# An antibody Fv against a cyanobacterial response regulator

The target is a DNA-binding response regulator from Cyanophyceae, possibly just one domain of the protein.

Target sequence: MKSNKTQQEFYCRDLRSNQYPFHLSHREQEVLKLLVEGHSNSEMATLLHLSVSTIKTYIRSLMNKFAVEHRIQIAVFAVRHQMVE

Starting Fv, with its heavy chain (HC) and light chain (LC): VH: EVQLQESGPSLVKPSQTLSLTCSVTGDSVTSNLRSWIRKFPGNKLEYMGYIDDDGDIYYHPSLKSRISITRDTSKNQYYLQLNSVTTEDTATYYCARGDMDYWGQGTSVTVSS VL: DIVLTQSPATLSVTPGDSVSLSCRASQSVEDHLHWYQQKSHESPRLLIKYATTRQSGIPSRFSGSGSGTDFTLSINSVETEDFGMYFCQQDLGDAYTFGGGTKLEIK

Modelled complex:
Amino acid sequence: MKSNKTQQEFYCRDLRSNQYPFHLSHREQEVLKLLVEGHSNSEMATLLHLSVSTIKTYIRSLMNKFAVEHRIQIAVFAVRHQMVE
Amino acid sequence: EVQLQESGPSLVKPSQTLSLTCSVTGDSVTSNLRSWIRKFPGNKLEYMGYIDDDGDIYYHPSLKSRISITRDTSKNQYYLQLNSVTTEDTATYYCARGDMDYWGQGTSVTVSS
Amino acid sequence: DIVLTQSPATLSVTPGDSVSLSCRASQSVEDHLHWYQQKSHESPRLLIKYATTRQSGIPSRFSGSGSGTDFTLSINSVETEDFGMYFCQQDLGDAYTFGGGTKLEIK
């Protein structure tokens, strides 16, 4: 069984369907971009003019929507699905 | 299977500290955010606070001076302390996971002389 | 605090009716609005997360709509097991808050 081909095929099919089981708000998209760029919660709070508590709320929303359990997996998901540049 | 179970006293006297335990099975207490919620007589719900997977804490502003949420990873438990209780703290107390997809069954607490 | 106002307070229906429950926020919560059901002597159950996303295991007769300040939970063809309390909840503001609830009861 070719695991790399199978995983790549599912990944491409997901992108081509233009349908994800979730919708990201404008703020979630902004947080996602900064998270992938490696910013801390405090840095994101400063850059977006939000409290650190609000940043954590958005990060938790991203984990839930991507069905992942850890912050690093948000970045991995976003890069693999080409959701960020 | 993930399960949460509240335990603690059902009766507390005014001015004392209410202490509750949430026992977690099927999951690590550090794998997700852990919440306390209460339901007053009359069906009003109040979100009290959380301790997240990093150990960071949030408290509802109205409770911030009286509330403490802690955890013990070796026992897979987390705790609520509410100081200086009054009869207004009579409620059913729930522990819940994360985005509140798993809830304990609730424990009824009465604050009375 | 962001106040969530649910209406009506009570909704009396016959099984088979379709109903809509309203939740209005005092300021925008974007899509950070969630719906819970609580039956007598049970813990709350998450029905809809992020305004529109049905939780796994929730029947398709439940649906959510809205964004910003106006939100609706719809139940197509109410079943006898649906009677109970329904709460909306937001987690965008600094203080997470619940609505006052709507009681769905048999007519």

Numbering runs sequentially along each chain, and residues without an HC or LC label belong to the target. Every structure here is modelled, and every verdict on binding comes from computation rather than measurement.

The starting design sits on a largely helical surface rich in basic residues. HC Asp52 and Asp56 form salt bridges with Lys56, while HC Leu33 and Asp99 meet Arg60. LC Glu30, His32 and Leu92 gather around Tyr58, and LC Asp31 pairs with Lys65. LC Tyr50 lies across Ser61, Asn64 and Lys65, and LC Tyr96 hydrogen-bonds to Thr57.

## The light chain over Tyr58 and Lys65

Candidate 1 is LC p.His32Glu/p.Tyr50Phe. LC His32 in CDR-L1 hydrogen-bonds to Glu28 and packs against Tyr58, and LC Tyr50 in CDR-L2 covers Ser61, Asn64 and Lys65. The pair is expected to hurt badly. No reliable pose emerges. A carboxylate facing Glu28 plausibly causes repulsion, though the two mutations are not separated.

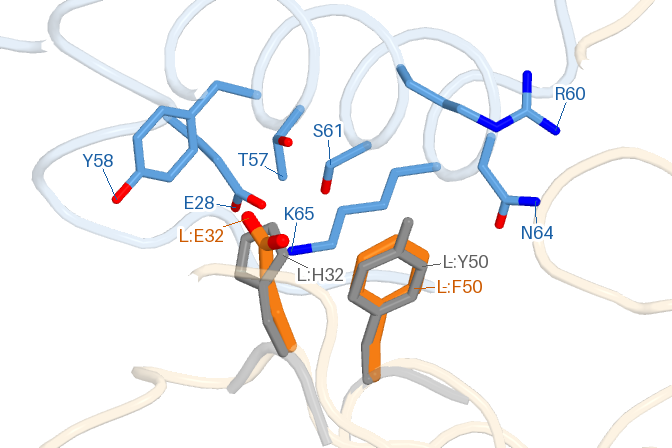
LC p.His32Glu/p.Tyr50Phe laid onto the earlier pose near Glu28, Tyr58 and Lys65, with old side chains gray, new ones orange and target residues blue. Here and below, any dashes link polar atoms that lie close in one sampled model; the description keeps to bonds found in a majority of the models.

Candidate 2, LC p.Leu92Ala, shortens a CDR-L3 side chain that rests on Tyr58. It is inferior by the score. Its placement is uncertain, but alanine probably cannot cover the aromatic ring as leucine does.

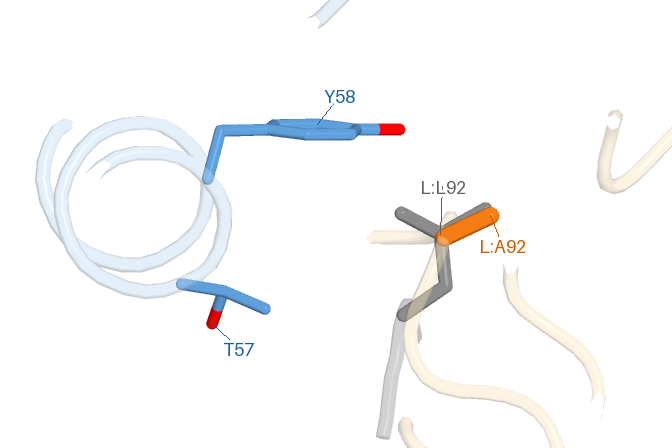
LC p.Leu92Ala beside Thr57 and Tyr58.

Candidate 3 combines HC p.Asp56Glu, at a CDR-H2 salt bridge to Lys56, with LC p.Tyr50Leu, over Ser61, Asn64 and Lys65. It is about level by the score and is not kept. HC Glu56 only grazes Lys56, while LC Leu50 still packs against Ser61 and Lys65. A sizeable aliphatic group can apparently do much of the tyrosine's work.

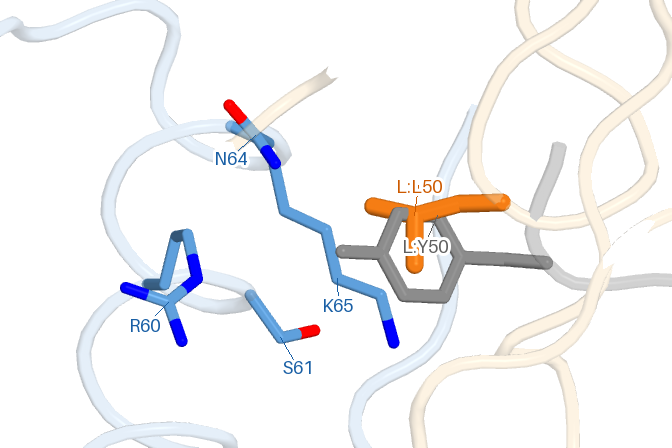
LC p.Tyr50Leu with Ser61, Asn64 and Lys65.

Candidate 4 is LC p.Asp91Glu/p.Leu92Trp, enlarging one residue that brushes Thr57 and another that packs on Tyr58. This is expected to hurt. The complex cannot be placed with confidence, and crowding by either side chain is a possible cause.

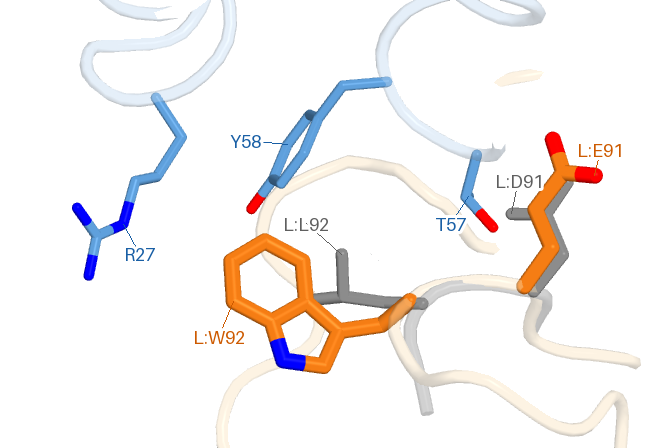
LC p.Asp91Glu/p.Leu92Trp near Arg27, Thr57 and Tyr58.

In candidate 5, LC p.Asp31Trp replaces an acid that pairs with Lys65 but also lies near the like charge of Glu28. The result is far inferior by the score, with no dependable pose. Any relief from repulsion seems outweighed by losing the salt bridge or by the bulk of the indole.

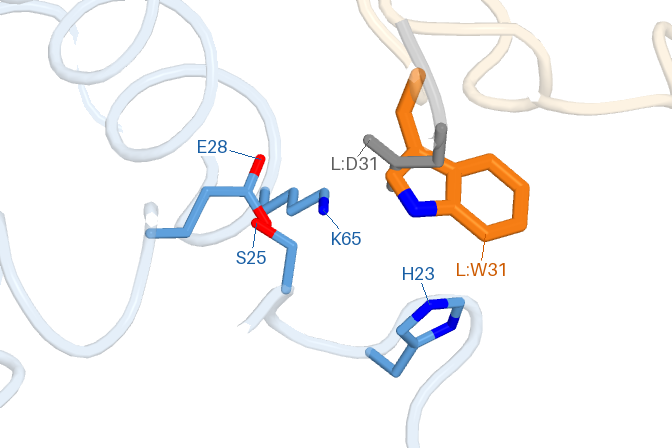
LC p.Asp31Trp among His23, Ser25, Glu28 and Lys65.

## The surface around Arg60

Candidate 6 is HC p.Leu33Gly/p.Gly98Asp. HC Leu33 in CDR-H1 packs against Arg60, and HC Gly98 in CDR-H3 has no stable target contact. Together they are expected to hurt severely. The model finds no convincing arrangement. Glycine strips away a packing surface, and the aspartate may strain CDR-H3.

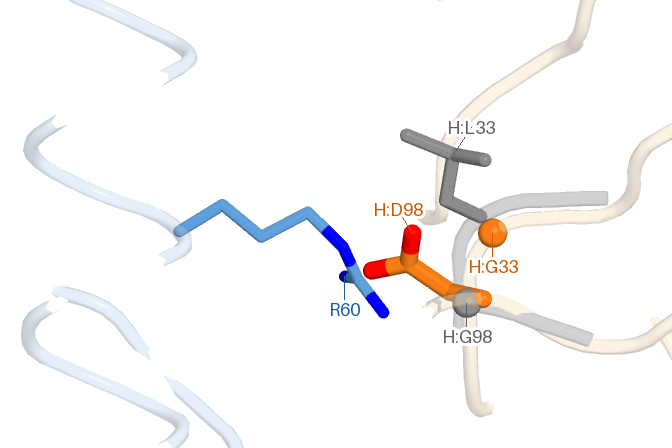
HC p.Leu33Gly/p.Gly98Asp laid onto the earlier pose beside Arg60.

Candidate 7, HC p.Leu33Phe/p.Tyr58Leu, changes the same Arg60 contact and a CDR-H2 tyrosine with no steady partner. It is superior by the score and becomes the best design so far. HC Phe33 packs against Arg60, while HC Leu58 just reaches Ser53. An aromatic face suits a long cationic side chain, although either mutation could supply the gain.

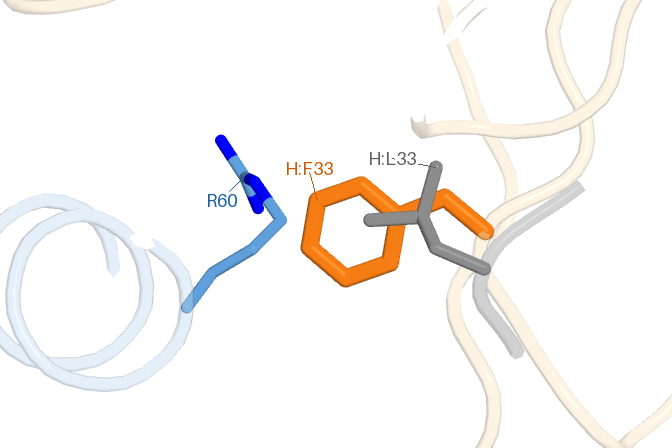
HC p.Leu33Phe next to Arg60.

Candidate 8 pairs HC p.Asp99Asn with LC p.Tyr50Ser. HC Asp99 now only skims Arg60 and Asn64, while LC Tyr50 still covers Ser61, Asn64 and Lys65. The combination is expected to hurt. HC Asn99 brushes Asn64, LC Ser50 hardly reaches Lys65, and the pose shifts, bringing HC Arg97 into a salt bridge with Glu69 and LC Tyr96 against Arg60. These additions apparently fail to replace the packing that serine is too small to provide.

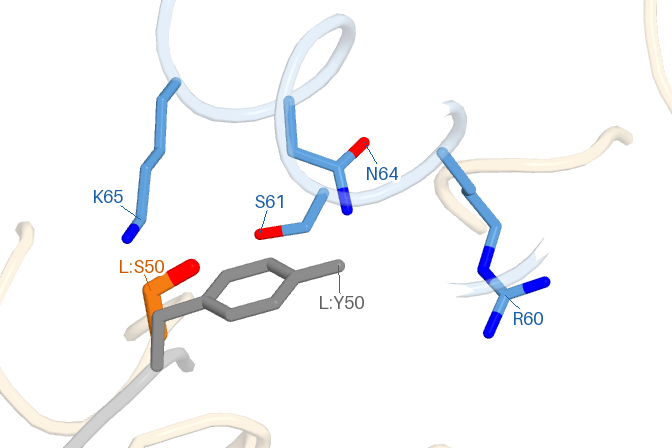
LC p.Tyr50Ser with Ser61, Asn64 and Lys65.

## The charged flanks and the Thr57 contact

Candidate 9 is LC p.Glu30Phe/p.Asp31Gln. LC Glu30 hydrogen-bonds to Ser25 and Tyr58, and LC Asp31 bridges to Lys65 close to Glu28. By the score it is greatly inferior. No trustworthy pose remains, perhaps because two neighboring carboxylate anchors disappear at once.

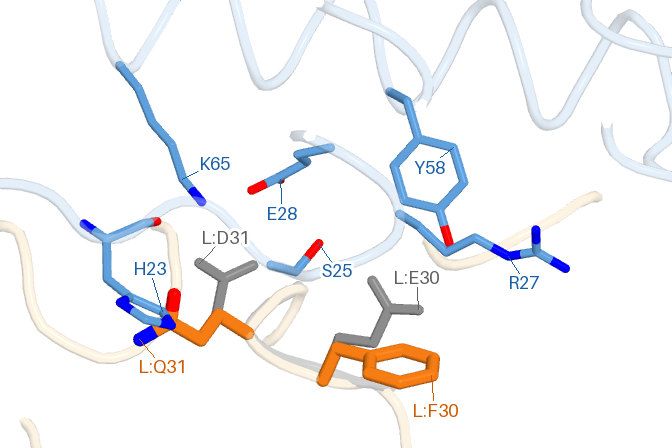
LC p.Glu30Phe/p.Asp31Gln laid onto the earlier pose near Ser25, Glu28, Tyr58 and Lys65.

Candidate 10 combines HC p.Asp56Glu, at the Lys56 salt bridge, with LC p.Glu30Asp, at the hydrogen bonds to Ser25 and Tyr58. This exchange is expected to hurt. HC Glu56 again only grazes Lys56, LC Asp30 touches Ser25 without either hydrogen bond, and LC Tyr96 loses a hydrogen bond to Arg60. Since candidate 3 tolerates HC Glu56, the shorter reach of LC Asp30 is the likelier cause.

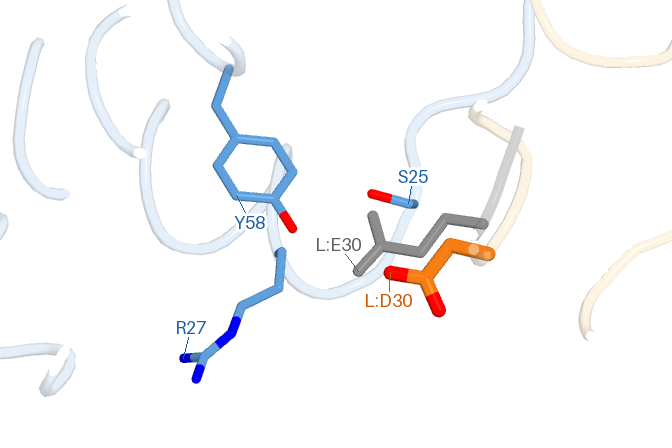
LC p.Glu30Asp with Ser25, Arg27 and Tyr58.

Candidate 11 joins HC p.Asp52Asn, at another Lys56 salt bridge, to LC p.Asp94Pro, at a CDR-L3 residue that lightly touches Thr54. It proves far inferior by the score, and its pose is unresolved. Asparagine gives up the charge and proline restricts the backbone, so either could be responsible.

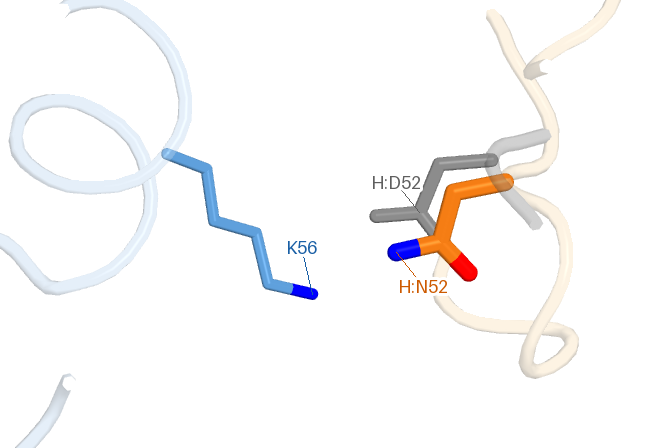
HC p.Asp52Asn laid onto the earlier pose beside Lys56.

Candidate 12, LC p.Tyr96Arg, replaces the CDR-L3 tyrosine that currently hydrogen-bonds to Arg60. It is expected to help and is carried forward in the best design so far. LC Arg96 makes only faint contact with Thr57. The contacts do not explain this gain, which adds positive charge against an already basic surface.

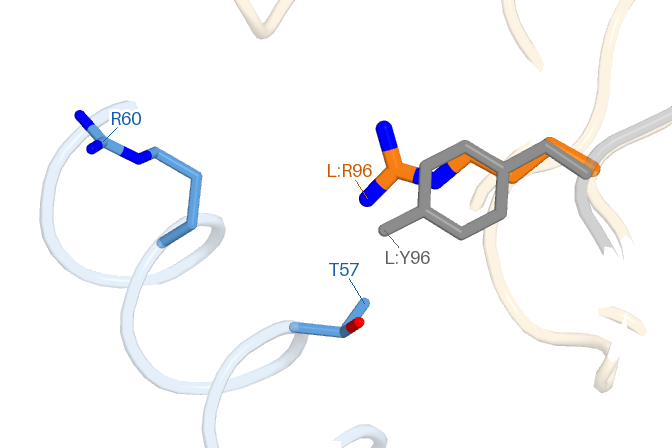
LC p.Tyr96Arg near Thr57 and Arg60.

Candidate 13 is LC p.Glu30Leu. The glutamate hydrogen-bonds to Ser25 and Tyr58 and packs against both, as well as Arg27. The mutation is expected to hurt a great deal. LC Leu30 scarcely touches Ser25 and Tyr58. Taken with the aspartate and phenylalanine variants, this suggests that the position needs both length and a hydrogen-bond acceptor.

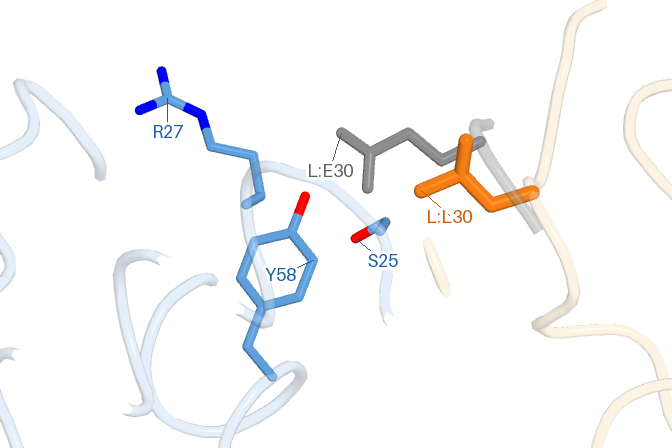
LC p.Glu30Leu with Ser25, Arg27 and Tyr58.

In candidate 14, HC p.Asp56Tyr puts a ring in place of an acid paired with Lys56. The score rates it inferior. HC Tyr56 packs against Ser53 and Lys56, while LC Glu30 loses its packing on Ser25. Added surface seems a poor trade for negative charge here, which the glutamate variants at least retain.

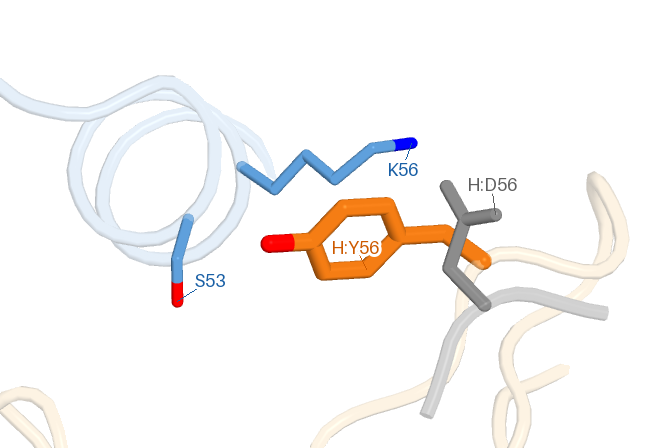
HC p.Asp56Tyr beside Ser53 and Lys56.

## The heavy-chain loops and CDR-L2

Candidate 15 combines HC p.Asp53His, at a CDR-H2 position without a steady contact, with LC p.Tyr50Phe, over Ser61, Asn64 and Lys65. It is expected to hurt. LC Phe50 keeps all three packing partners and HC His53 finds none, but neighboring HC Asp54 loses a salt bridge to Lys56. Disturbance of the acidic loop is a plausible cause, though the missing hydroxyl may also matter.

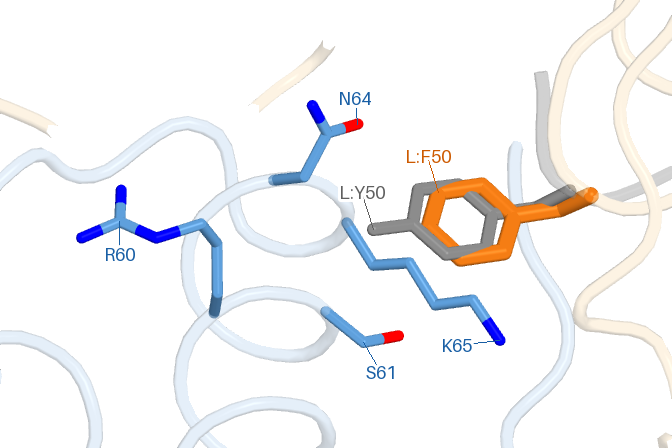
LC p.Tyr50Phe with Ser61, Asn64 and Lys65.

Candidate 16 is HC p.Asp99Ile with LC p.Gln55Glu. HC Asp99 merely brushes Asn64, and LC Gln55 has no lasting target contact. Superior by the score, it becomes the best design so far. HC Ile99 also just brushes Asn64, and LC Glu55 stays clear of the target. Elsewhere, HC Asp53 gains a salt bridge to Arg60 as HC Phe33 stops packing there. The benefit may come from this new pairing, and neither mutation can be credited alone.

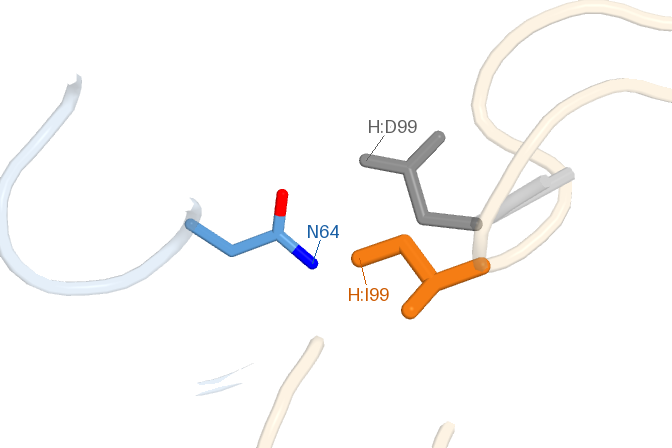
HC p.Asp99Ile near Asn64.

Candidate 17, HC p.Ile57Thr/p.Met100Leu, changes residues in CDR-H2 and CDR-H3 that make no steady contact with the target. The pair is expected to help, and both mutations join the best design so far. Neither new side chain engages the target, but LC Arg96 gains a hydrogen bond to Thr57. The effect is probably indirect, perhaps through how the loops settle.

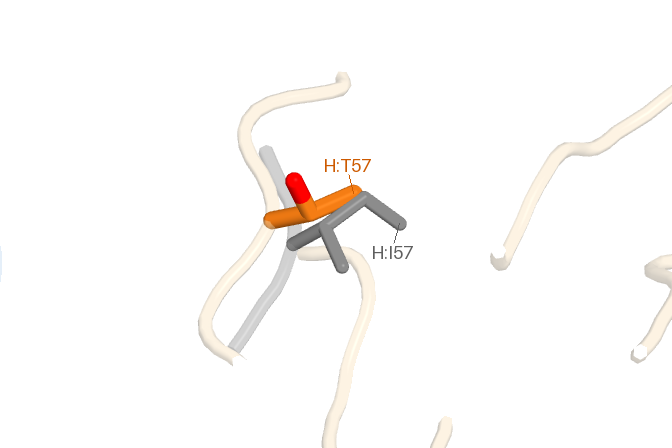
HC p.Ile57Thr, with no target residue close enough to be drawn.

Candidate 18, HC p.Phe33Leu, restores the starting residue at a position that now packs against Lys56. It is inferior by the score. HC Leu33 packs on Arg60 instead, HC Asn32 and the backbone of HC Ser31 lose hydrogen bonds to Arg60, and LC Glu30 loses its packing on Ser25. This single mutation supports phenylalanine in the present setting, possibly because it leaves Arg60 positioned for those polar partners.

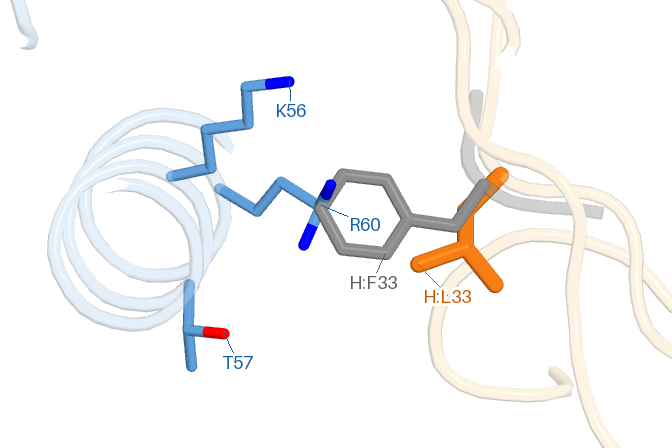
HC p.Phe33Leu among Lys56, Thr57 and Arg60.

## What the target wants from a binder

The best design overall is candidate 17, carrying HC p.Leu33Phe/p.Ile57Thr/p.Tyr58Leu/p.Asp99Ile/p.Met100Leu and LC p.Gln55Glu/p.Tyr96Arg. It is far superior to the start by the score, and its interface is predicted with confidence.

Final sequence: VH: EVQLQESGPSLVKPSQTLSLTCSVTGDSVTSNFRSWIRKFPGNKLEYMGYIDDDGDTLYHPSLKSRISITRDTSKNQYYLQLNSVTTEDTATYYCARGILDYWGQGTSVTVSS VL: DIVLTQSPATLSVTPGDSVSLSCRASQSVEDHLHWYQQKSHESPRLLIKYATTRESGIPSRFSGSGSGTDFTLSINSVETEDFGMYFCQQDLGDARTFGGGTKLEIK

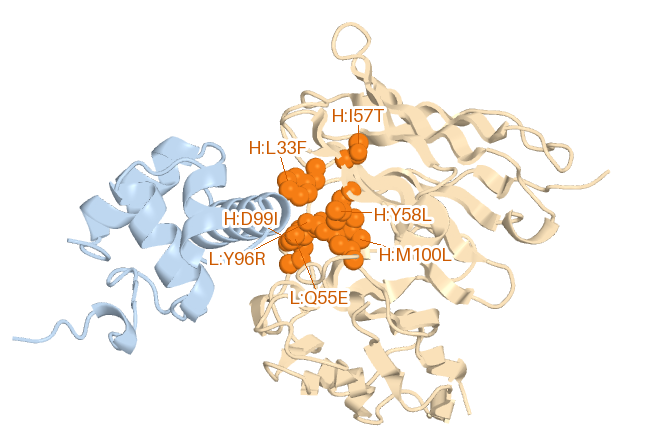
The whole final complex, with the target pale blue, the binder pale orange and side chains that differ from the start as orange spheres.

The predictions favor an acidic CDR-H2, with HC Asp52, Asp54 and Asp56 around Lys56 and HC Asp53 paired with Arg60. They favor an aromatic ring at HC 33, packed against Lys56, while HC Ser31 and Asn32 hydrogen-bond to Arg60. HC 99 does not appear to need an acid.

On the light chain, they favor the full reach of LC Glu30 toward Ser25 and Tyr58, and LC Asp31 opposite Lys65. LC His32 supplies a hydrogen bond to Glu28 and shares Tyr58 with the medium-sized, hydrophobic LC Leu92. LC 50 appears to need enough bulk to cover Ser61 and Lys65, and LC 96 does better as arginine, which ends up bonded to Thr57.

The predictions argue against replacing the anchoring acids with hydrophobic groups or shrinking the packing residues. Neutralizing those acids or adding another opposite Glu28 also looks risky, although that evidence comes only from paired mutations.